Side-chain replacements in a nanobody against a bacterial HTH cro/C1-type domain-containing protein

Target sequence: MNTQPISNNIRKLRFFHGEMTQKELADKVGVTRQTIVAIESAKYAPTLLVAFRIAHAFDAPLEEVFIYNSEADAMK

Starting nanobody sequence: QLQLVESGGGLVQAGGSLRLSCTASGSAIRMGWFRQGPGKEREFVAVITSYRGSTYYVDSVKGRFTISRDNAKNTLYLQMNSLKSEDTAVYYCAAIAYRGEIEVYWGKGTRVTVSS

Co-folded model of the target and the binder:
């Protein structure tokens, strides 16, 4: 069951992109490691700029990284 | 299920070259190579993206290995030049594909042995 309006593929993408750590992604994007942990666990939605920076770090379109779940959002 | 079949492994002298191939049974968002040497954990080697075709390599193979893909044939290649004994490993083709969510798929591996 997906209870978050926005989910993501960051863990799988980090693994497949050089086994990038959360710290390494944070450094590339300009946020703290704790921020990446929170985003990856879907506890914190990033700003639009941070979301695009994450997608850029993976050379991916935004929708490969972040998924909007309209059903979960509607039930709030 | 996305199936991945590697080929091209074998025994080669240090300084030599090998070309690995991996054919996928369908489309993949990303494809890459991982390897596992004797007594070591599996490690990332290289990846190529479908979005812009960007490539990324582990530092130990930069300048010696080249990843490429033929999207029409769903085939991934790894050209390995200037091989060293440290490159001895089972090389695994890996892919990310969308099946409702992003999923990682693995081939069975092809063995590369670099003799001195």
């Amino acid at each position: 069951m997906n209870t978050q309006p926005i989910s993501n593929n960051i863990r799988k993408l980090r693994f497949f992109h050089g086994e990038m750590t959360q710290k390494e992604l944070a450094d590339k994007v300009g946020v703290t490691r704790q921020t990446i942990v929170a985003i990856e666990s879907a506890k914190y939605a990033p700003t639009l700029l941070v979301a695009f920076r994450i997608a850029h770090a993976f050379d991916a379109p935004l929708e490969e990284v972040f998924i909007y779940n309209s059903e979960a959002d509607a039930m709030k | 299920q996305l199936q991945l079949v590697e080929s091209g492994g074998g025994l080669v002298q240090a300084g030599g070259s090998l070309r690995l191939s991996c054919t996928a049974s369908g489309s993949a968002i990303r494809m890459g190579w991982f390897r596992q040497g004797p007594g070591k954990e599996r490690e990332f080697v290289a990846v190529i993206t479908s979005y812009r075709g960007s490539t990324y390599y582990v530092d130990s193979v930069k300048g010696r290995f080249t990843i490429s893909r033929d999207n029409a044939k769903n085939t991934l290649y790894l050209q390995m030049n200037s091989l060293k004994s440290e490159d001895t490993a089972v090389y695994y083709c890996a892919a990310i594909a969308y099946r409702g969510e992003i999923e990682v798929y693995w081939g069975k591996g092809t063995r590369v042995t670099v003799s001195s």

The structures were predicted by computer, and every effect described here was computed from their binding interfaces rather than measured.

Mutant 1. S54K and Y56H were introduced together. Binder S54 had hydrogen-bonded to target D59 through both side chain and backbone, while Y56 had rested against target H17 and G18. The pair was predicted to be neutral, and the starting design remained the parent sequence. K54 touched D59 without hydrogen bonds, and H56 reached only H17. Lysine's attraction to the acidic D59 may have offset these losses.

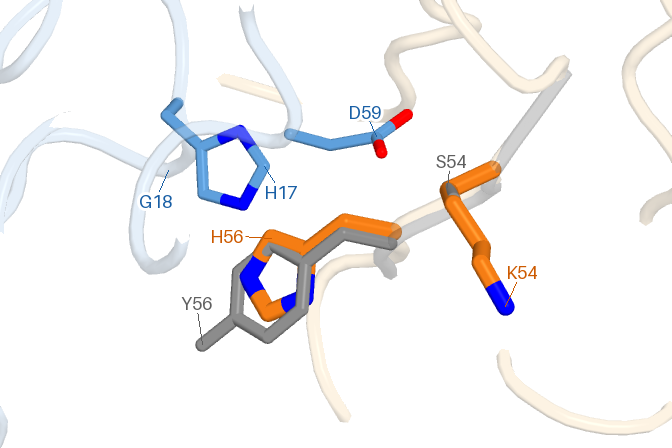
S54K and Y56H near target H17, G18 and D59, with old side chains gray, new ones orange and target residues blue. Throughout, dashed lines are the polar contacts of just the one model drawn; the text counts only contacts that most of the models share.

Mutant 2. Y51M replaced a tyrosine lying against the target loop residues D59, A60 and P61. It scored below the parent sequence. Methionine reached the same residues, but binder S54 lost its backbone hydrogen bond to D59. The flat ring probably supported this local arrangement better than a flexible chain could.

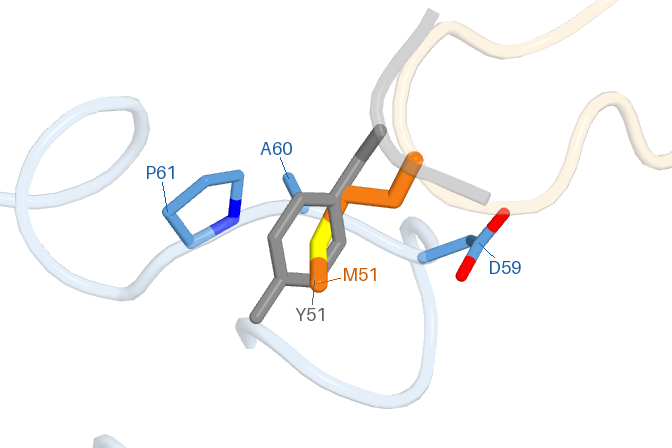
Y51M beside target D59, A60 and P61.

Mutant 3. Y51M, at the same target loop, was combined with M31F, whose methionine had only grazed target F16. This mutant scored far below the parent sequence. F31 gained no contact, and the S54 backbone bond was again missing. Comparison with Y51M alone implicated M31F in the extra penalty, although the contacts did not explain it.

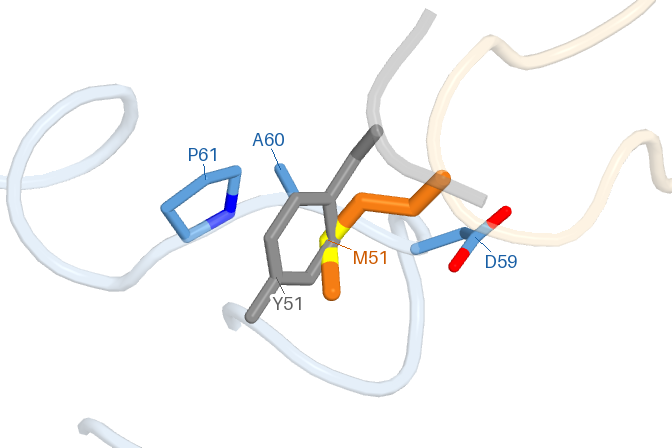
Y51M with target D59, A60 and P61.

Mutant 4. I96M and I102D changed two isoleucines. I96 had touched target F16, while I102 had contacted target N9 and K12, with a backbone hydrogen bond to the latter. The mutant scored level with the parent sequence and was not kept. M96 spread across target N9, K12, L13 and F16, whereas D102 hardly reached K12 despite its complementary charge. Gain and loss may have cancelled.

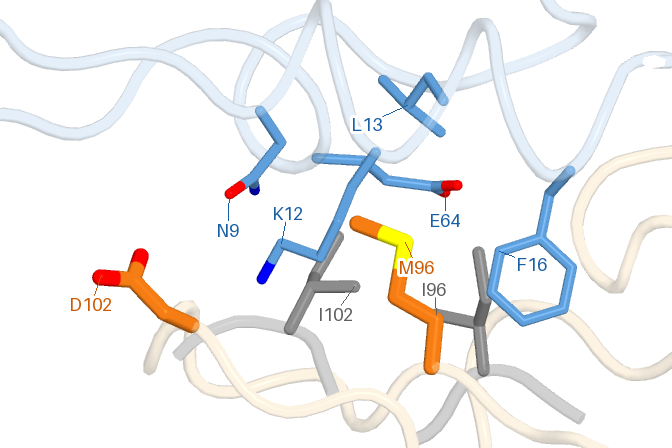
I96M and I102D near target N9, K12, L13 and F16.

Mutant 5. V47F enlarged a valine next to target F16, and I102Q replaced the isoleucine against target N9 and K12. Together they were predicted to be strongly deleterious. F47 added contact with target H17, and binder I96 and E103 met K12, but Q102 lost its packing and backbone hydrogen bond. The backbone bond from binder S54 to target D59 also disappeared. Crowding by the larger ring may have contributed.

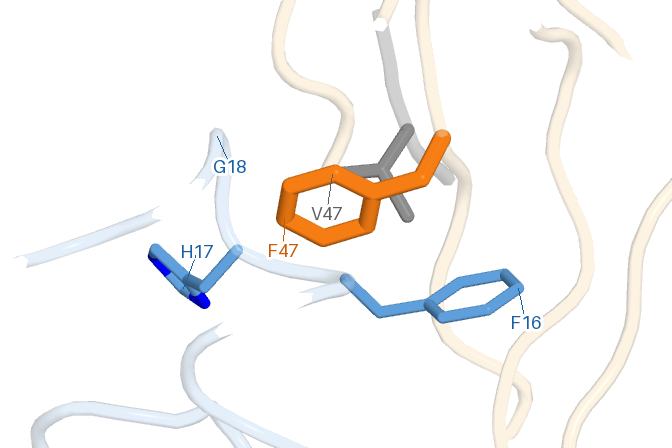
V47F beside target F16, H17 and G18.

Mutant 6. V47T and T49H altered the valine against target F16 and a threonine hydrogen-bonded to target D59. The result scored below the parent sequence. T47 scarcely touched F16, and H49 bonded to target E64 instead. Binder Y51 lost contact with target D59 and A60, and S54 lost its backbone bond, suggesting that the new interaction could not repay a loosened hold on that loop.

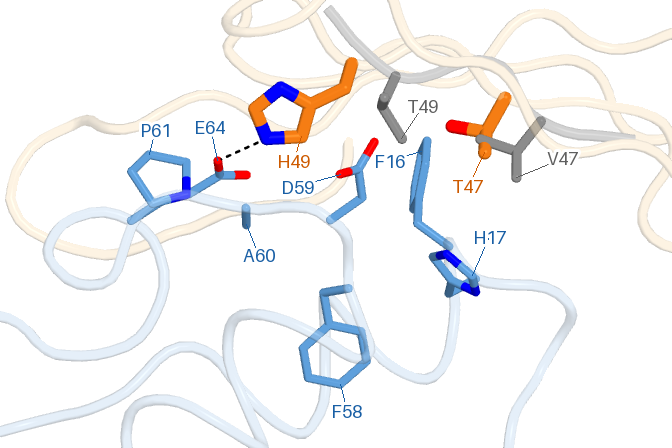
V47T and T49H near target F16, D59, A60 and E64.

Mutant 7. E101R reversed the charge of a residue with no lasting target contact. It was predicted to be neutral and was not retained. R101 lay near the similarly charged target K12, but any repulsion was apparently of little consequence.

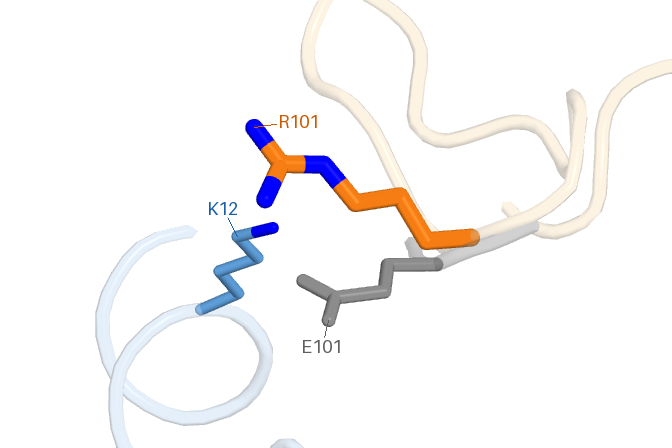
E101R beside target K12.

Mutant 8. I102L shifted the side-chain branch of the residue touching target N9 and K12. It scored above the parent sequence and was carried forward. L102 kept the N9 contact and the backbone hydrogen bond to K12, though it no longer packed against that lysine. The contacts did not explain the gain; leucine may simply have fitted with less strain.

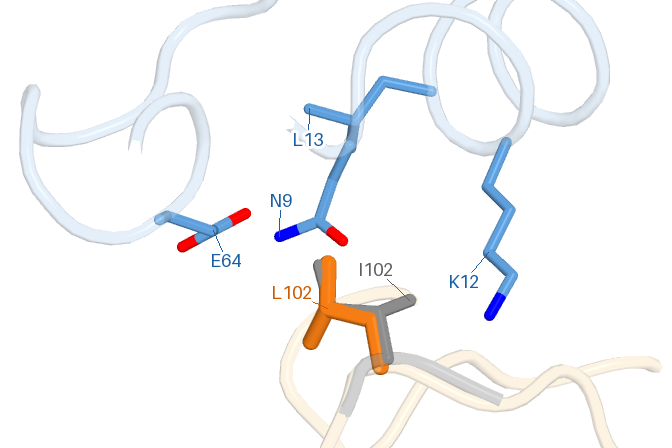
I102L near target N9, K12, L13 and E64.

Mutant 9. R30Y and R52N removed two arginines. In the new parent sequence, R30 had contacted target L13, F16 and F58, hydrogen-bonded to the backbone of F58 and D59, and formed a salt bridge with E64. R52 had made a salt bridge with target D59. The mutant scored far below the parent sequence, and no binding arrangement could be modelled with confidence. Losing both charge pairs was a plausible cause.

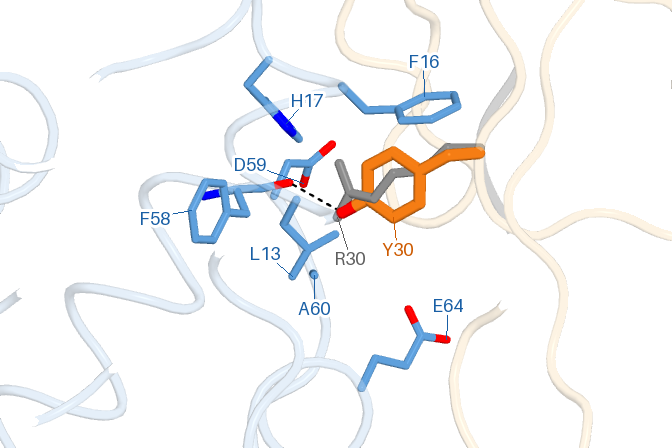
R30Y with target L13, F16, F58, D59 and E64.

Mutant 10. R52N was next paired with E101M, replacing the arginine bridged to target D59 and a glutamate that only brushed target K12. The prediction was strongly deleterious. Both new residues made only marginal contact. Binder T49 came away from D59, and R30 stopped packing against target F58, although binder F44 gained a backbone hydrogen bond to target E19. Since position 101 had tolerated a charge reversal, R52N was the likelier cause.

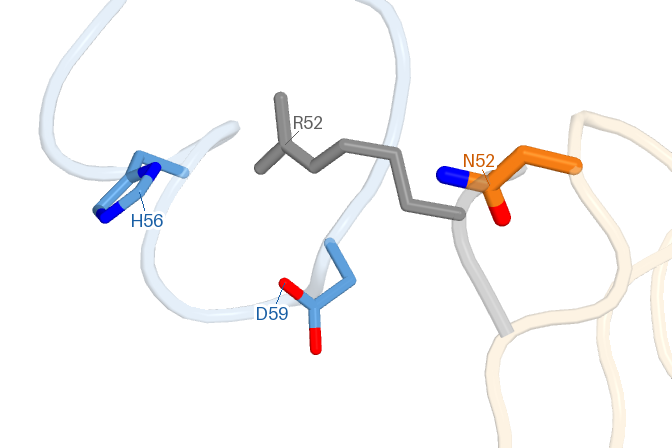
R52N beside target H56 and D59.

Mutant 11. R30K exchanged the arginine bridged to target E64 for another positive residue, while L102F enlarged the leucine against target N9. The pair scored below the parent sequence. K30 kept the salt bridge and bonded to target H17 and the F58 backbone, but no longer to the D59 backbone. F102 added packing against target K12, L13 and E64. Preserved charge and wider contact were evidently not enough, and either replacement could have been responsible.

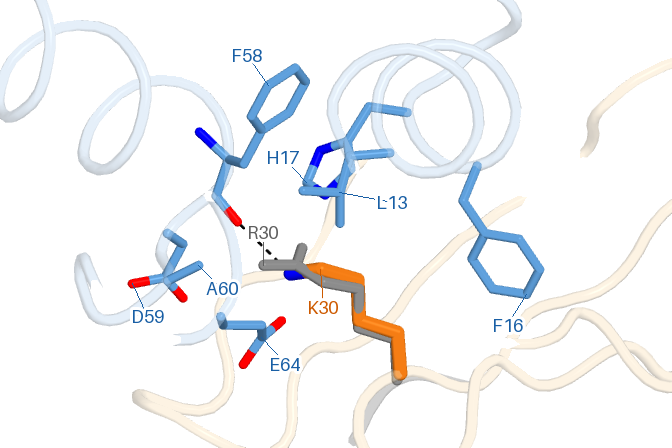
R30K near target H17, F58, D59 and E64.

Mutant 12. Y51K put a positive charge in place of the ring covering target D59, A60 and P61. It was predicted to be deleterious. K51 missed P61, and binder R30 lost its packing against target F58, while binder S50 gained a hydrogen bond to target E64. Even beside an aspartate, ring shape seemed more valuable here than charge.

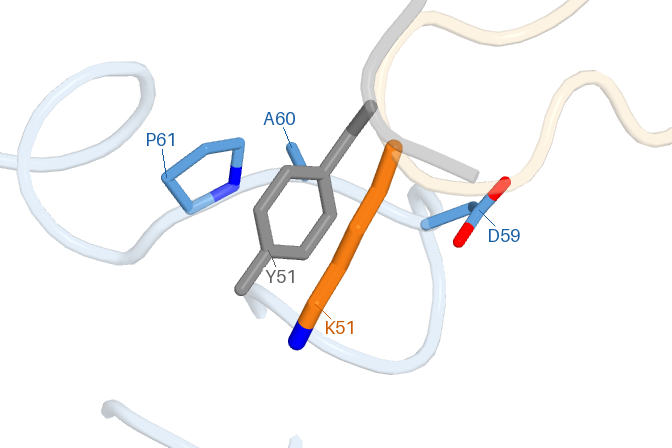
Y51K beside target D59, A60 and P61.

Mutant 13. Y51G removed the side chain from that same target patch altogether. The mutant scored below the parent sequence. G51 had no persistent target contact, and a new backbone hydrogen bond from binder F44 to target E19 did not compensate. Methionine, lysine and glycine thus all pointed to a role for tyrosine's broad, rigid surface.

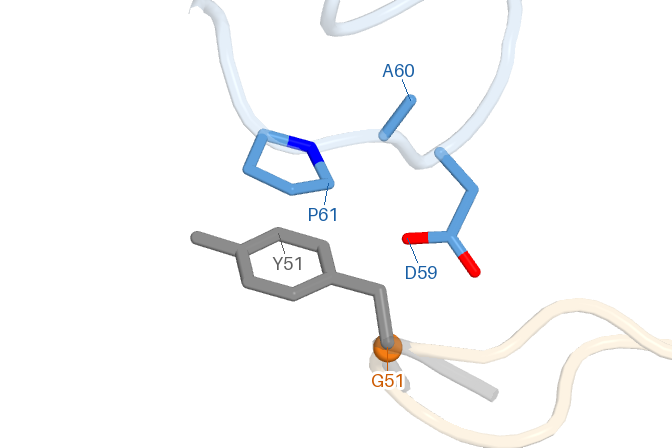
Y51G with target D59, A60 and P61.

Mutant 14. G32P and V104I added bulk around target F16, which G32 had skimmed and V104 had pressed against. This combination scored far below the parent sequence. Both new residues contacted F16, and binder F34 and F44 gained interactions with target E19. However, binder R30 lost its packing against target F16 and F58 and its bond to the D59 backbone. Proline may have distorted the strand near R30, although its effect was not isolated.

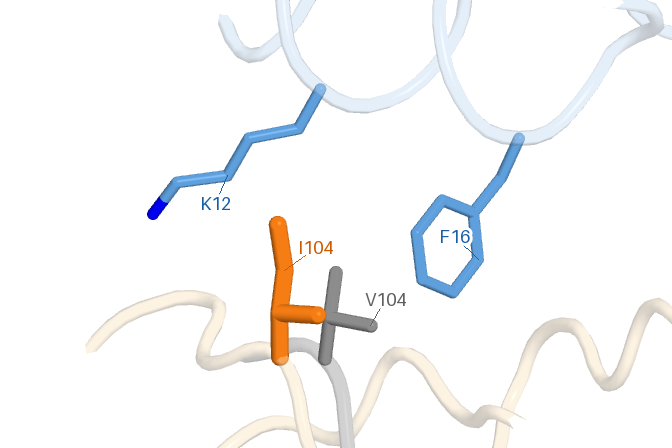
V104I near target K12 and F16.

Mutant 15. I29A shortened an isoleucine lying against target E64, and E103Q neutralized a glutamate with no consistent target contact. The pair was predicted to be beneficial, and both joined I102L in the parent sequence. A29 hardly touched E64, and Q103 still had no steady partner. Withdrawing a hydrophobic group from a carboxylate may have helped, as may reducing the binder's negative charge.

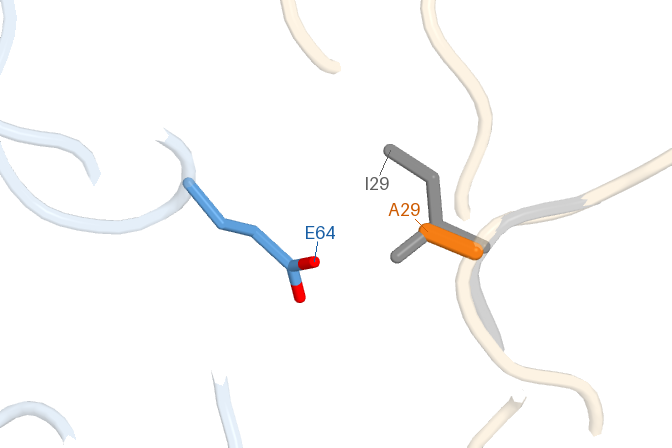
I29A beside target E64.

Mutant 16. R30I and S54N replaced the arginine bonded to target E64 and the F58 backbone, and the serine bonded to target D59. They scored far below the parent sequence. I30 touched only target F16, and N54 met D59 without hydrogen bonds. Binder V104 gained contact with target K12, while Y56 lost target G18. Stripping polar bonds from both positions probably accounted for the drop.

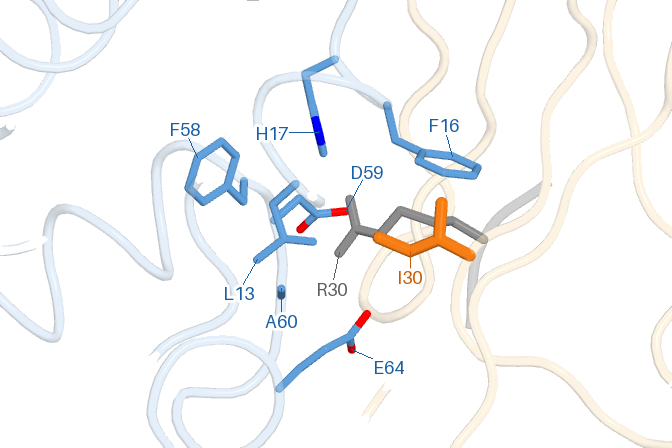
R30I near target L13, F16, F58 and E64.

Mutant 17. S54Y and Y56H changed the serine bonded to target D59 and the tyrosine over target H17 and G18. The outcome was predicted to be deleterious. Y54 touched D59 without hydrogen bonds, and H56 kept only H17. Y56H had been neutral alongside S54K, albeit in an earlier parent sequence, so suspicion fell on Y54, which offered neither serine's bonds nor lysine's charge.

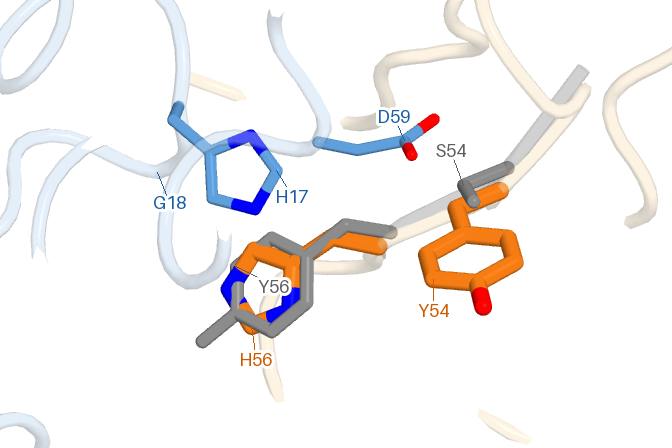
S54Y and Y56H beside target H17, G18 and D59.

Mutant 18. R30Q and I96L came together. R30 had touched target L13 and F16 and bonded to E64 and the F58 backbone, while I96 had contacted target K12 and F16. The mutant scored above the parent sequence and took its place. Q30 retained the F58 bond and traded the salt bridge for hydrogen bonds to target H17 and E64. L96 lay against L13 and F16, and binder F44 gained contact with F16 and H17. Glutamine's amide, both donor and acceptor, may have suited this site, though improved packing could also explain the gain.

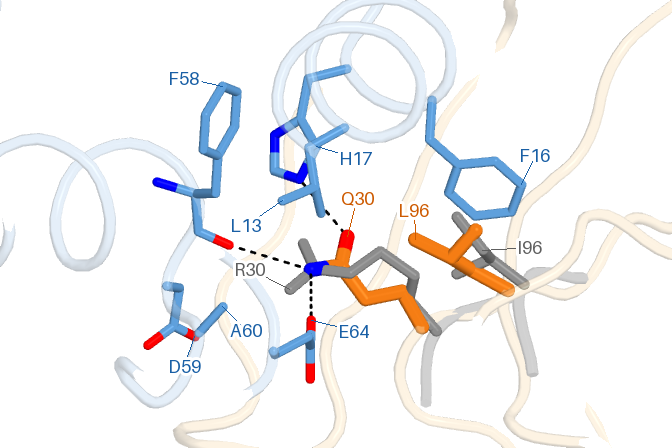
R30Q and I96L near target L13, F16, H17, F58 and E64.

Mutant 19. V47Y enlarged the valine against target F16 and H17, and L96V shortened the leucine against target L13 and F16. The pair was predicted to be strongly deleterious and was discarded. Y47 hydrogen-bonded to H17, but binder F44 lost F16 and H17, and binder Y56 lost H17. V96 no longer reached L13, which binder L102 touched instead. As with V47F, a ring here may have crowded the interface.

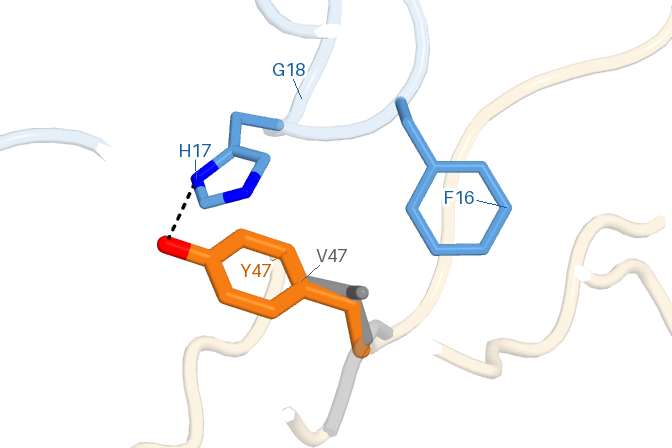
V47Y beside target F16, H17 and G18.

The best design overall was mutant 18, carrying I29A, R30Q, I96L, I102L and E103Q. It scored far above the starting nanobody, and its interface was predicted with confidence.

Final sequence: QLQLVESGGGLVQAGGSLRLSCTASGSAAQMGWFRQGPGKEREFVAVITSYRGSTYYVDSVKGRFTISRDNAKNTLYLQMNSLKSEDTAVYYCAALAYRGELQVYWGKGTRVTVSS

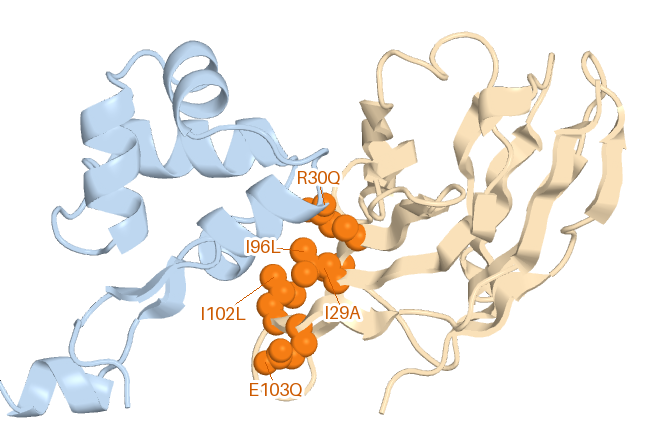
The final complex, with the target pale blue, the binder pale orange and the side chains that differ from the start as orange spheres.

The predictions favored a hydrophobic cradle for target F15 and F16, built from binder F34, F44, V47, A94, L96 and W106. Beside it, they favored leucine at position 102, with its backbone bonded to target K12, and a polar side chain at position 30, where glutamine linked target H17, E64 and the F58 backbone. The target loop from D59 to P61 was best matched by tyrosine at binder position 51 and hydrogen bonds to D59 from T49, R52 and S54. Alanine at 29 and glutamine at 103 were favored as a pair.

The clearest change to avoid was loss of the Y51 ring. Paired replacements also argued, less directly, against aromatic residues at binder positions 31, 47 and 54, isoleucine or tyrosine at 30, proline at 32 and removal of R52. New contacts generally brought no predicted benefit when they came at the expense of the binder's hold on target F16 or D59.